User: The target is the nucleoid-associated protein EbfC from Borrelia recurrentis: MAVNPLDFLKNMSNFKDNIDNIKKEISQIVVCGRAGSDVVVVEMNGEFVVKKILIKEDFFNDLDNEALEHMIKSAFNDAVFKVKEEIKSKTMGSIPFGI

The starting minibinder is: SAEEILGRIDRIEELVAASDEEATQREKIRILIDVLRRLEGMSPLFRGQLRQLRRQLEKGQANGVVPNFNAAPGFGDFLDVLKDDTRIADAGNS

The predicted pose of the binder on its target:
Amino acid sequence: MAVNPLDFLKNMSNFKDNIDNIKKEISQIVVCGRAGSDVVVVEMNGEFVVKKILIKEDFFNDLDNEALEHMIKSAFNDAVFKVKEEIKSKTMGSIPFGI
Amino acid sequence: SAEEILGRIDRIEELVAASDEEATQREKIRILIDVLRRLEGMSPLFRGQLRQLRRQLEKGQANGVVPNFNAAPGFGDFLDVLKDDTRIADAGNS
């Protein structure tokens, strides 16, 4: 059976709609990366955009910059890991029935 | 890899910008089929849709059908969406 150009255009459009939907779901992901028993908390969305960085006031008044830098790095990496796990869950853990 | 897929999509975009000649349409089809096949292997959520698109192009290619992608509305948007799927699949696989 010959390829129907209207069927291909429709399938392209359906694919675009499905990708737009999953992008919306991914953008709604929000995670918190944490370090030092919540001394540093990094809030990150599914597009890897940082929304907030919260540093406990008590630790902010400490003079140990090296420990704070390590905690910030660790909290960022934790947030990135969690976003990747959420994307994986949305793209791997739900195989569409009948496809 | 995702980088290889994105590079192939960029190549299709270059061919579209450069020419609408039939020979470049055949090259665009060949590269697009390769992109879809590779994405089919790494994008499990959309594997069935990618397979369907790939098979439609392969069937047209086997029958000598050479679509004019330069005249197809939304083809550029479709290529952008393939890039998005590549990036999403890559983020979920690492």

None of these binders has been made or tested, so all structures and binding effects are predictions.

What does L45Y do to the binder?

Model: Computed binding goes down. In the parent, the best design so far, L45 sits in a loop and rests against target I22 and T91. With tyrosine, the model cannot place the binder reliably, so it is only an inference that the larger, more polar ring fits poorly.

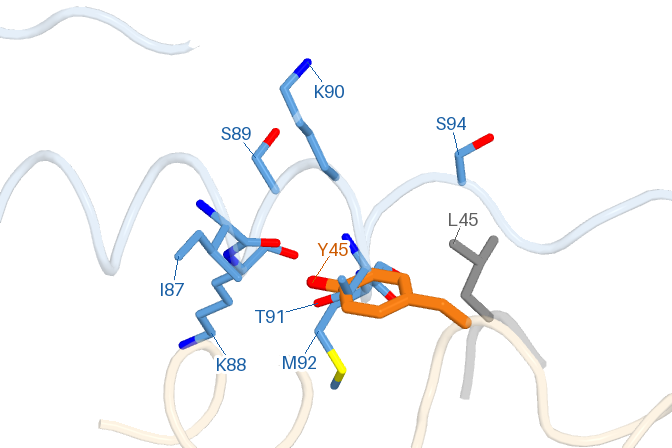
L45Y overlaid on the parent's pose near target K90, T91 and M92, with the old side chain gray, the new one orange and target residues blue. These views use one predicted model apiece and draw its polar contacts as dashes; the discussion ignores those that don't recur across predictions.

User: What about V81I, in helix 4?

Model: This candidate is less likely to bind, by the model. V81 nestles against target F15, K16 and I19. Isoleucine adds just one carbon, yet no dependable binding arrangement emerges, which may mean space is tight.

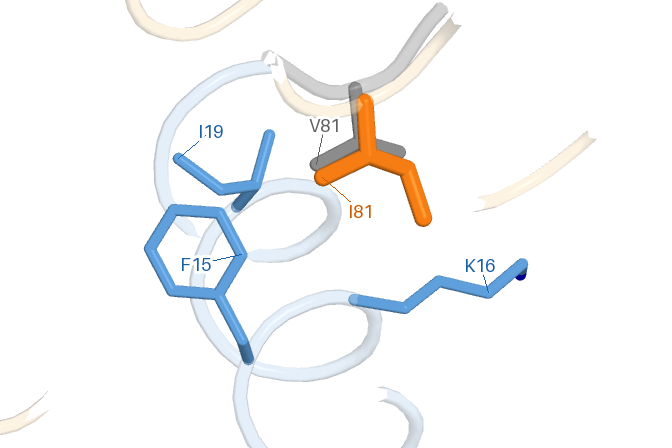
V81I beside target F15, K16 and I19.

User: How does F46Y fare?

Model: It is predicted to be damaging. From its loop, F46 reaches target F15, N18, I19 and I22, a mostly nonpolar patch suited to phenylalanine. Burying a hydroxyl there could be costly, though the candidate's placement is too uncertain to tell.

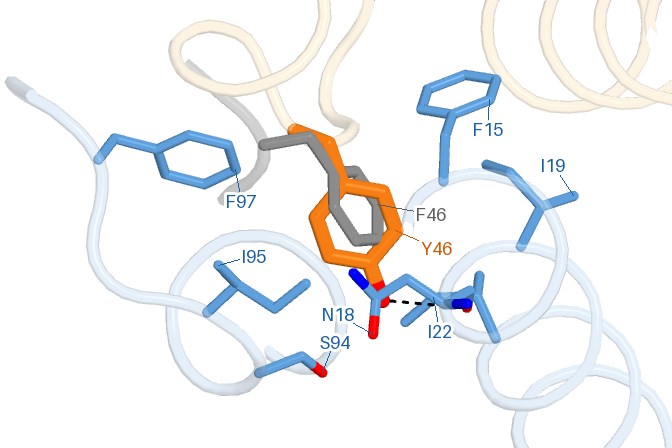
F46Y with target F15, N18, I19 and I22.

User: And A91I?

Model: Computed binding goes up sharply. In helix 4, A91 touches only target I87, whereas isoleucine also reaches F48 and K84. The larger branched side chain probably fills hydrophobic space that a methyl leaves empty. Binder D77 also picks up a contact with target K16. This candidate becomes the parent.

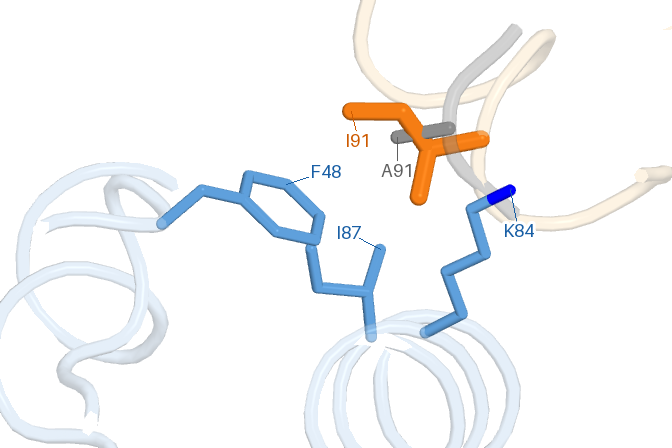
A91I among target F48, K84 and I87.

User: What happens with Q52Y?

Model: The model rates it less likely to bind. Q52, in helix 3, only grazes target N11, and tyrosine finds no lasting partner. Binder Q49 loses its hydrogen bond to target N18, and binder L53 loses target N11 and F15. New contacts from binder P67 to target P5 and binder I88 to target I22 apparently do not compensate.

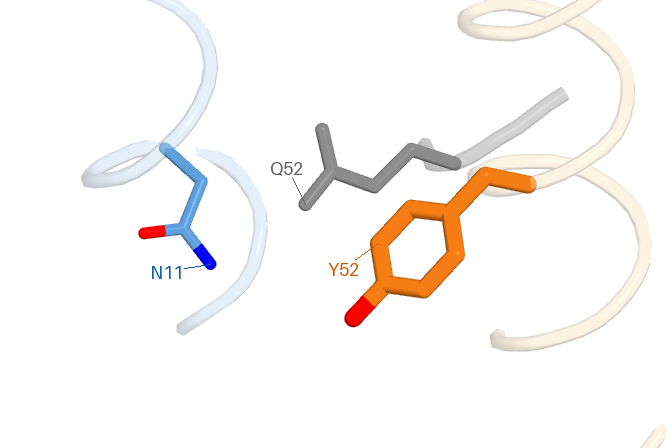
Q52Y near target N11.

User: What is the effect of L50V, in the same helix?

Model: Computed binding drops. Both side chains touch target F15, but the shorter valine may cover the ring less well, and it generally suits helices less. Elsewhere, binder D77 lets go of target K16, while binder L45 gains a backbone hydrogen bond with target T91.

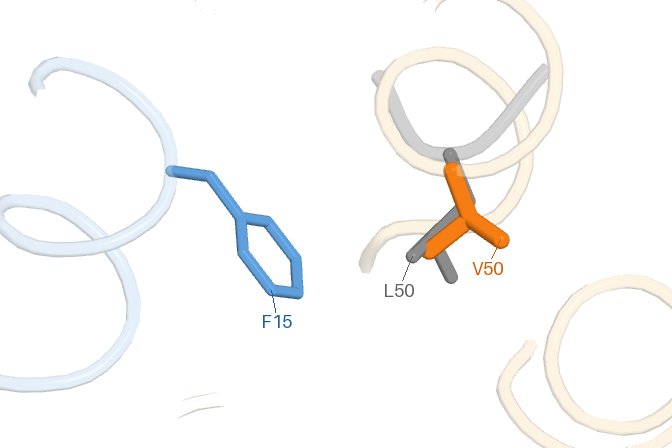
L50V against target F15.

User: How does V81I do on the parent carrying A91I?

Model: Again it is predicted to be damaging. This time the complex can be modelled: isoleucine meets target F15, K16 and I19 just as valine does, but binder D77 loses target K16. The extra bulk brings no new partner and may crowd its neighbors.

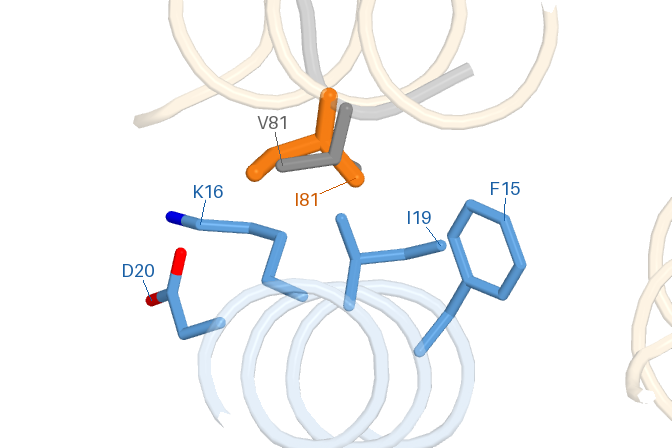
V81I with target F15, K16, I19 and D20.

User: What about I91Y?

Model: Computed binding goes down steeply. Tyrosine keeps target F48 and I87 but gives up the K84 contact that isoleucine makes. The site seems to suit a branched aliphatic shape better than a long, flat ring with a polar tip, and I91 stays.

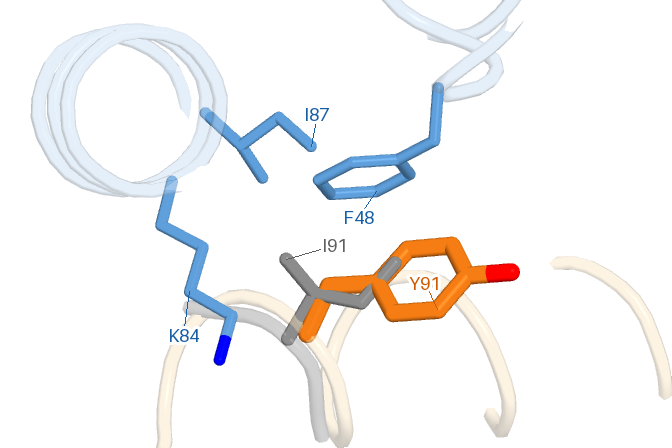
I91Y beside target F48, K84 and I87.

User: What does Q56E do?

Model: It is predicted to be tolerated, with binding about level, so the parent is kept. At this helix 3 position, both glutamine and glutamate lie against target F8 and hydrogen-bond to target N11. Their shared length and ability to accept a hydrogen bond probably matter more than charge.

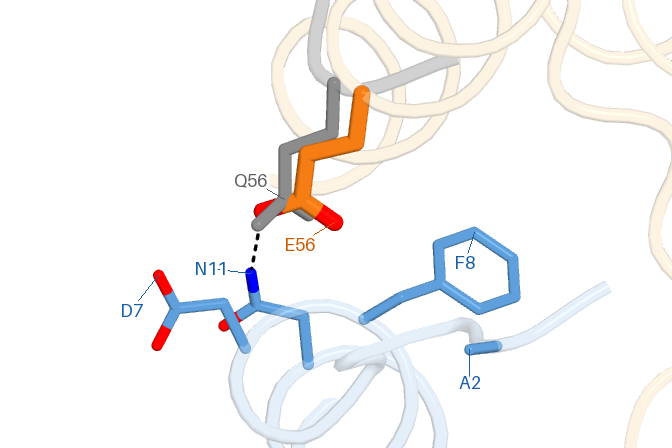
Q56E with target A2, D7, F8 and N11.

User: And Q56N?

Model: That candidate is less likely to bind, by the model. Asparagine keeps the amide but is one carbon shorter. It loses target F8 and the hydrogen bond to N11, and merely brushes P5, suggesting that reach matters. Binder P73, D77 and F78 also lose their respective contacts with target L9, K16 and F15.

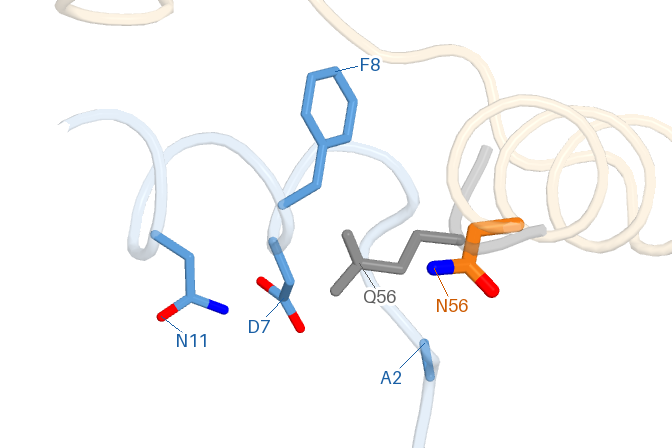
Q56N with target A2, D7, F8 and N11.

User: How does G92A turn out?

Model: The change is predicted to be advantageous. G92, in helix 4, only skims target I87, K88 and T91, while alanine settles against K88. Binder S94 also regains a hydrogen bond to target K84. The methyl plausibly adds packing and steadies the helix. G92A joins A91I in the parent.

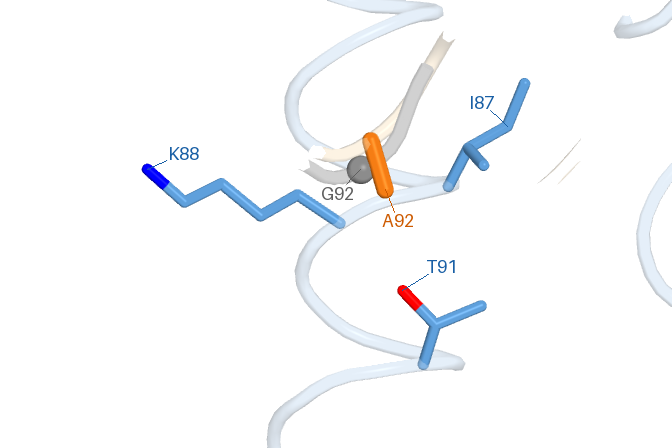
G92A near target I87, K88 and T91.

User: What comes of V81W?

Model: By the model, it is far less likely to bind. Valine's contacts with target F15, K16 and I19 give way to a complex too uncertain to interpret. Together with the isoleucine results, this suggests that tryptophan is much too large for the space.

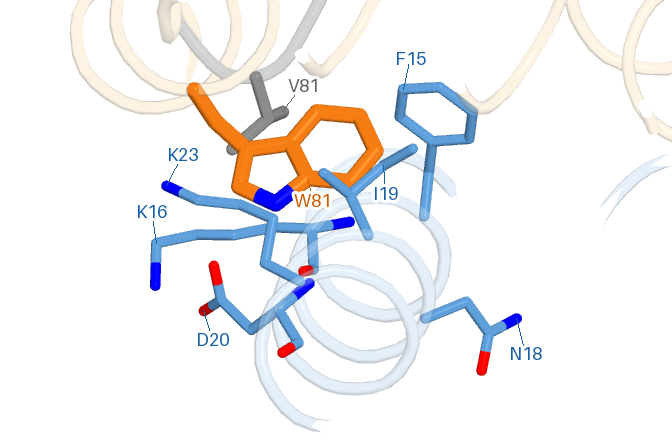
V81W overlaid on the parent's pose, near target F15, K16, I19 and K23.

User: And V81A?

Model: Computed binding goes up. Alanine keeps valine's contacts with target F15, K16 and I19, while binder D84 gains target I19 and binder K59 gains target V3. A small, helix-friendly side chain may let helix 4 seat more closely. V81A is carried forward with A91I+G92A.

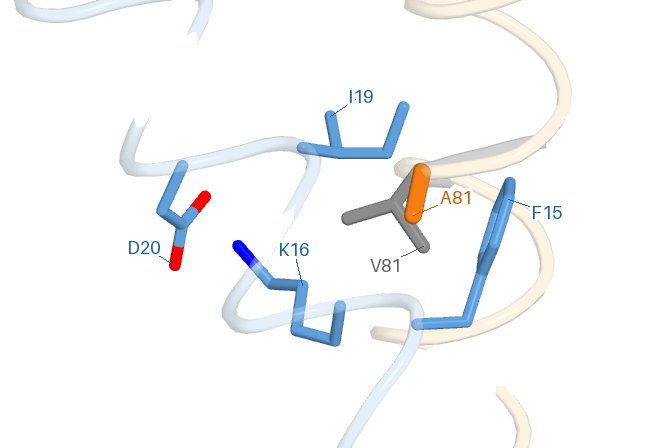
V81A beside target F15, K16, I19 and D20.

User: What about I29Q, in helix 2?

Model: Computed binding is essentially unchanged. Neither isoleucine nor glutamine makes a persistent contact with the target, which probably explains why polarity matters little here. The parent keeps I29.

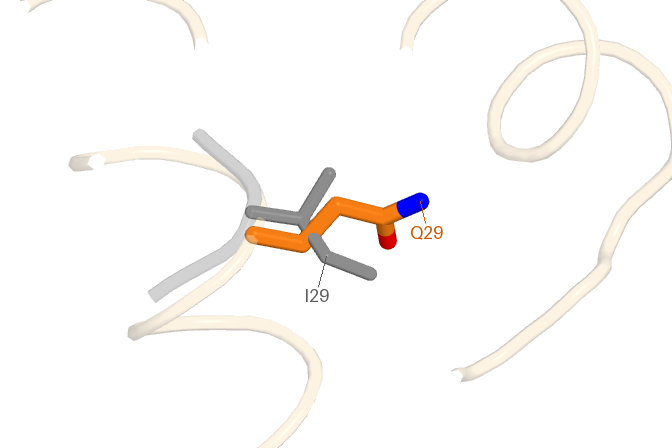
I29Q, with no target residue close enough to show.

User: How does A72Q fare?

Model: It is about as likely to bind as the parent, by the model, and is not adopted. A72, in a loop, lightly touches target L9, and glutamine makes fuller contact with it. That added contact brings no clear predicted benefit.

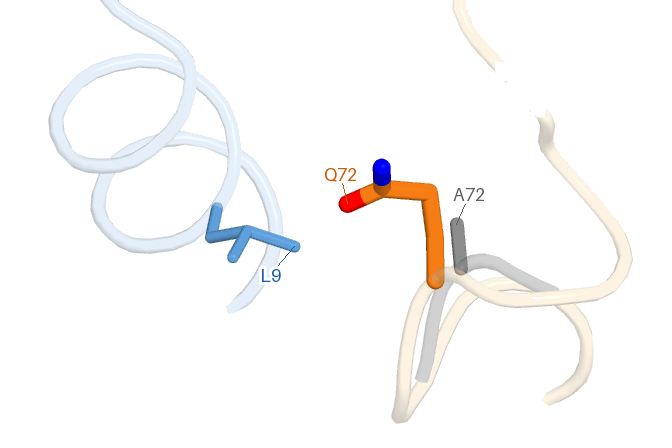
A72Q next to target L9.

User: What does D85L do?

Model: The change is predicted to be tolerated, without a gain, so D85 stays. Aspartate and leucine both lean on target F15 and I19 from helix 4. Leucine looks like the better match for those nonpolar partners, but binder D84 loses target I19, which might offset any benefit.

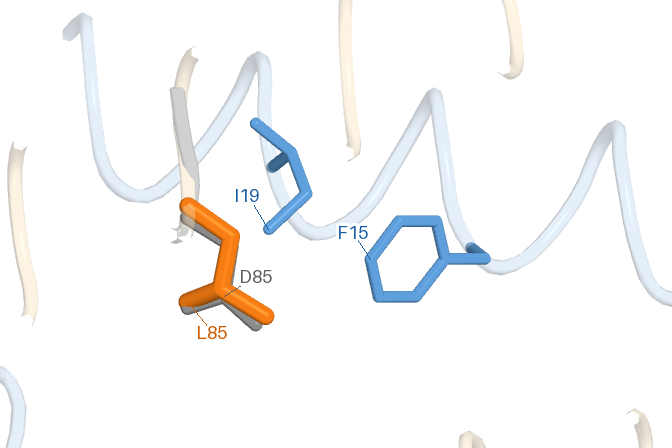
D85L against target F15 and I19.

User: Which candidate is best overall, and what does this target want from a binder?

Model: The best is A91I+G92A+V81A, with computed binding far above the start. Its sequence is: SAEEILGRIDRIEELVAASDEEATQREKIRILIDVLRRLEGMSPLFRGQLRQLRRQLEKGQANGVVPNFNAAPGFGDFLDALKDDTRIADIANS

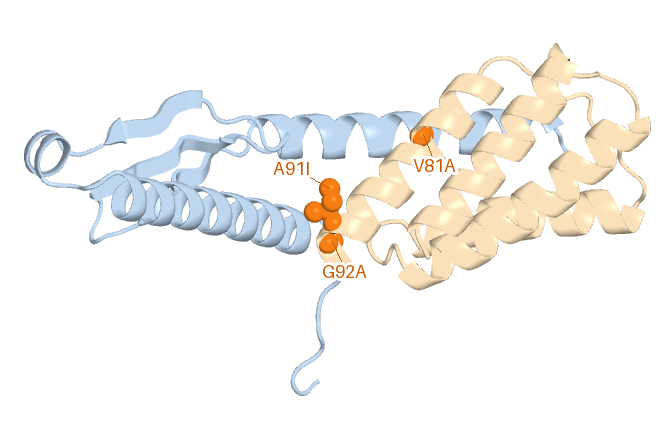
The final complex, with the target pale blue, the binder pale orange and the side chains changed by A91I+G92A+V81A as orange spheres.

The predictions favor a largely hydrophobic binder face over target F8, M12, F15, I19 and I22. Binder L45, F46, L50, L53, L57, F78 and L82 supply much of it, with target F15 at the center. Polar links accompany it: binder Q49 and Q56 hydrogen-bond to target N18 and N11, and binder D84 forms a salt bridge with target K23.

In binder helix 4, the preferred size depends on the site: a small alanine at 81, a branched isoleucine at 91 against target F48 and I87, and alanine over glycine at 92. Position 85 accepts aspartate or leucine. In helix 3, position 56 does best with the reach of glutamine or glutamate.

The predictions argue against tyrosine at binder positions 45, 46, 52 and 91, shorter side chains at 50 and 56, and added bulk at 81.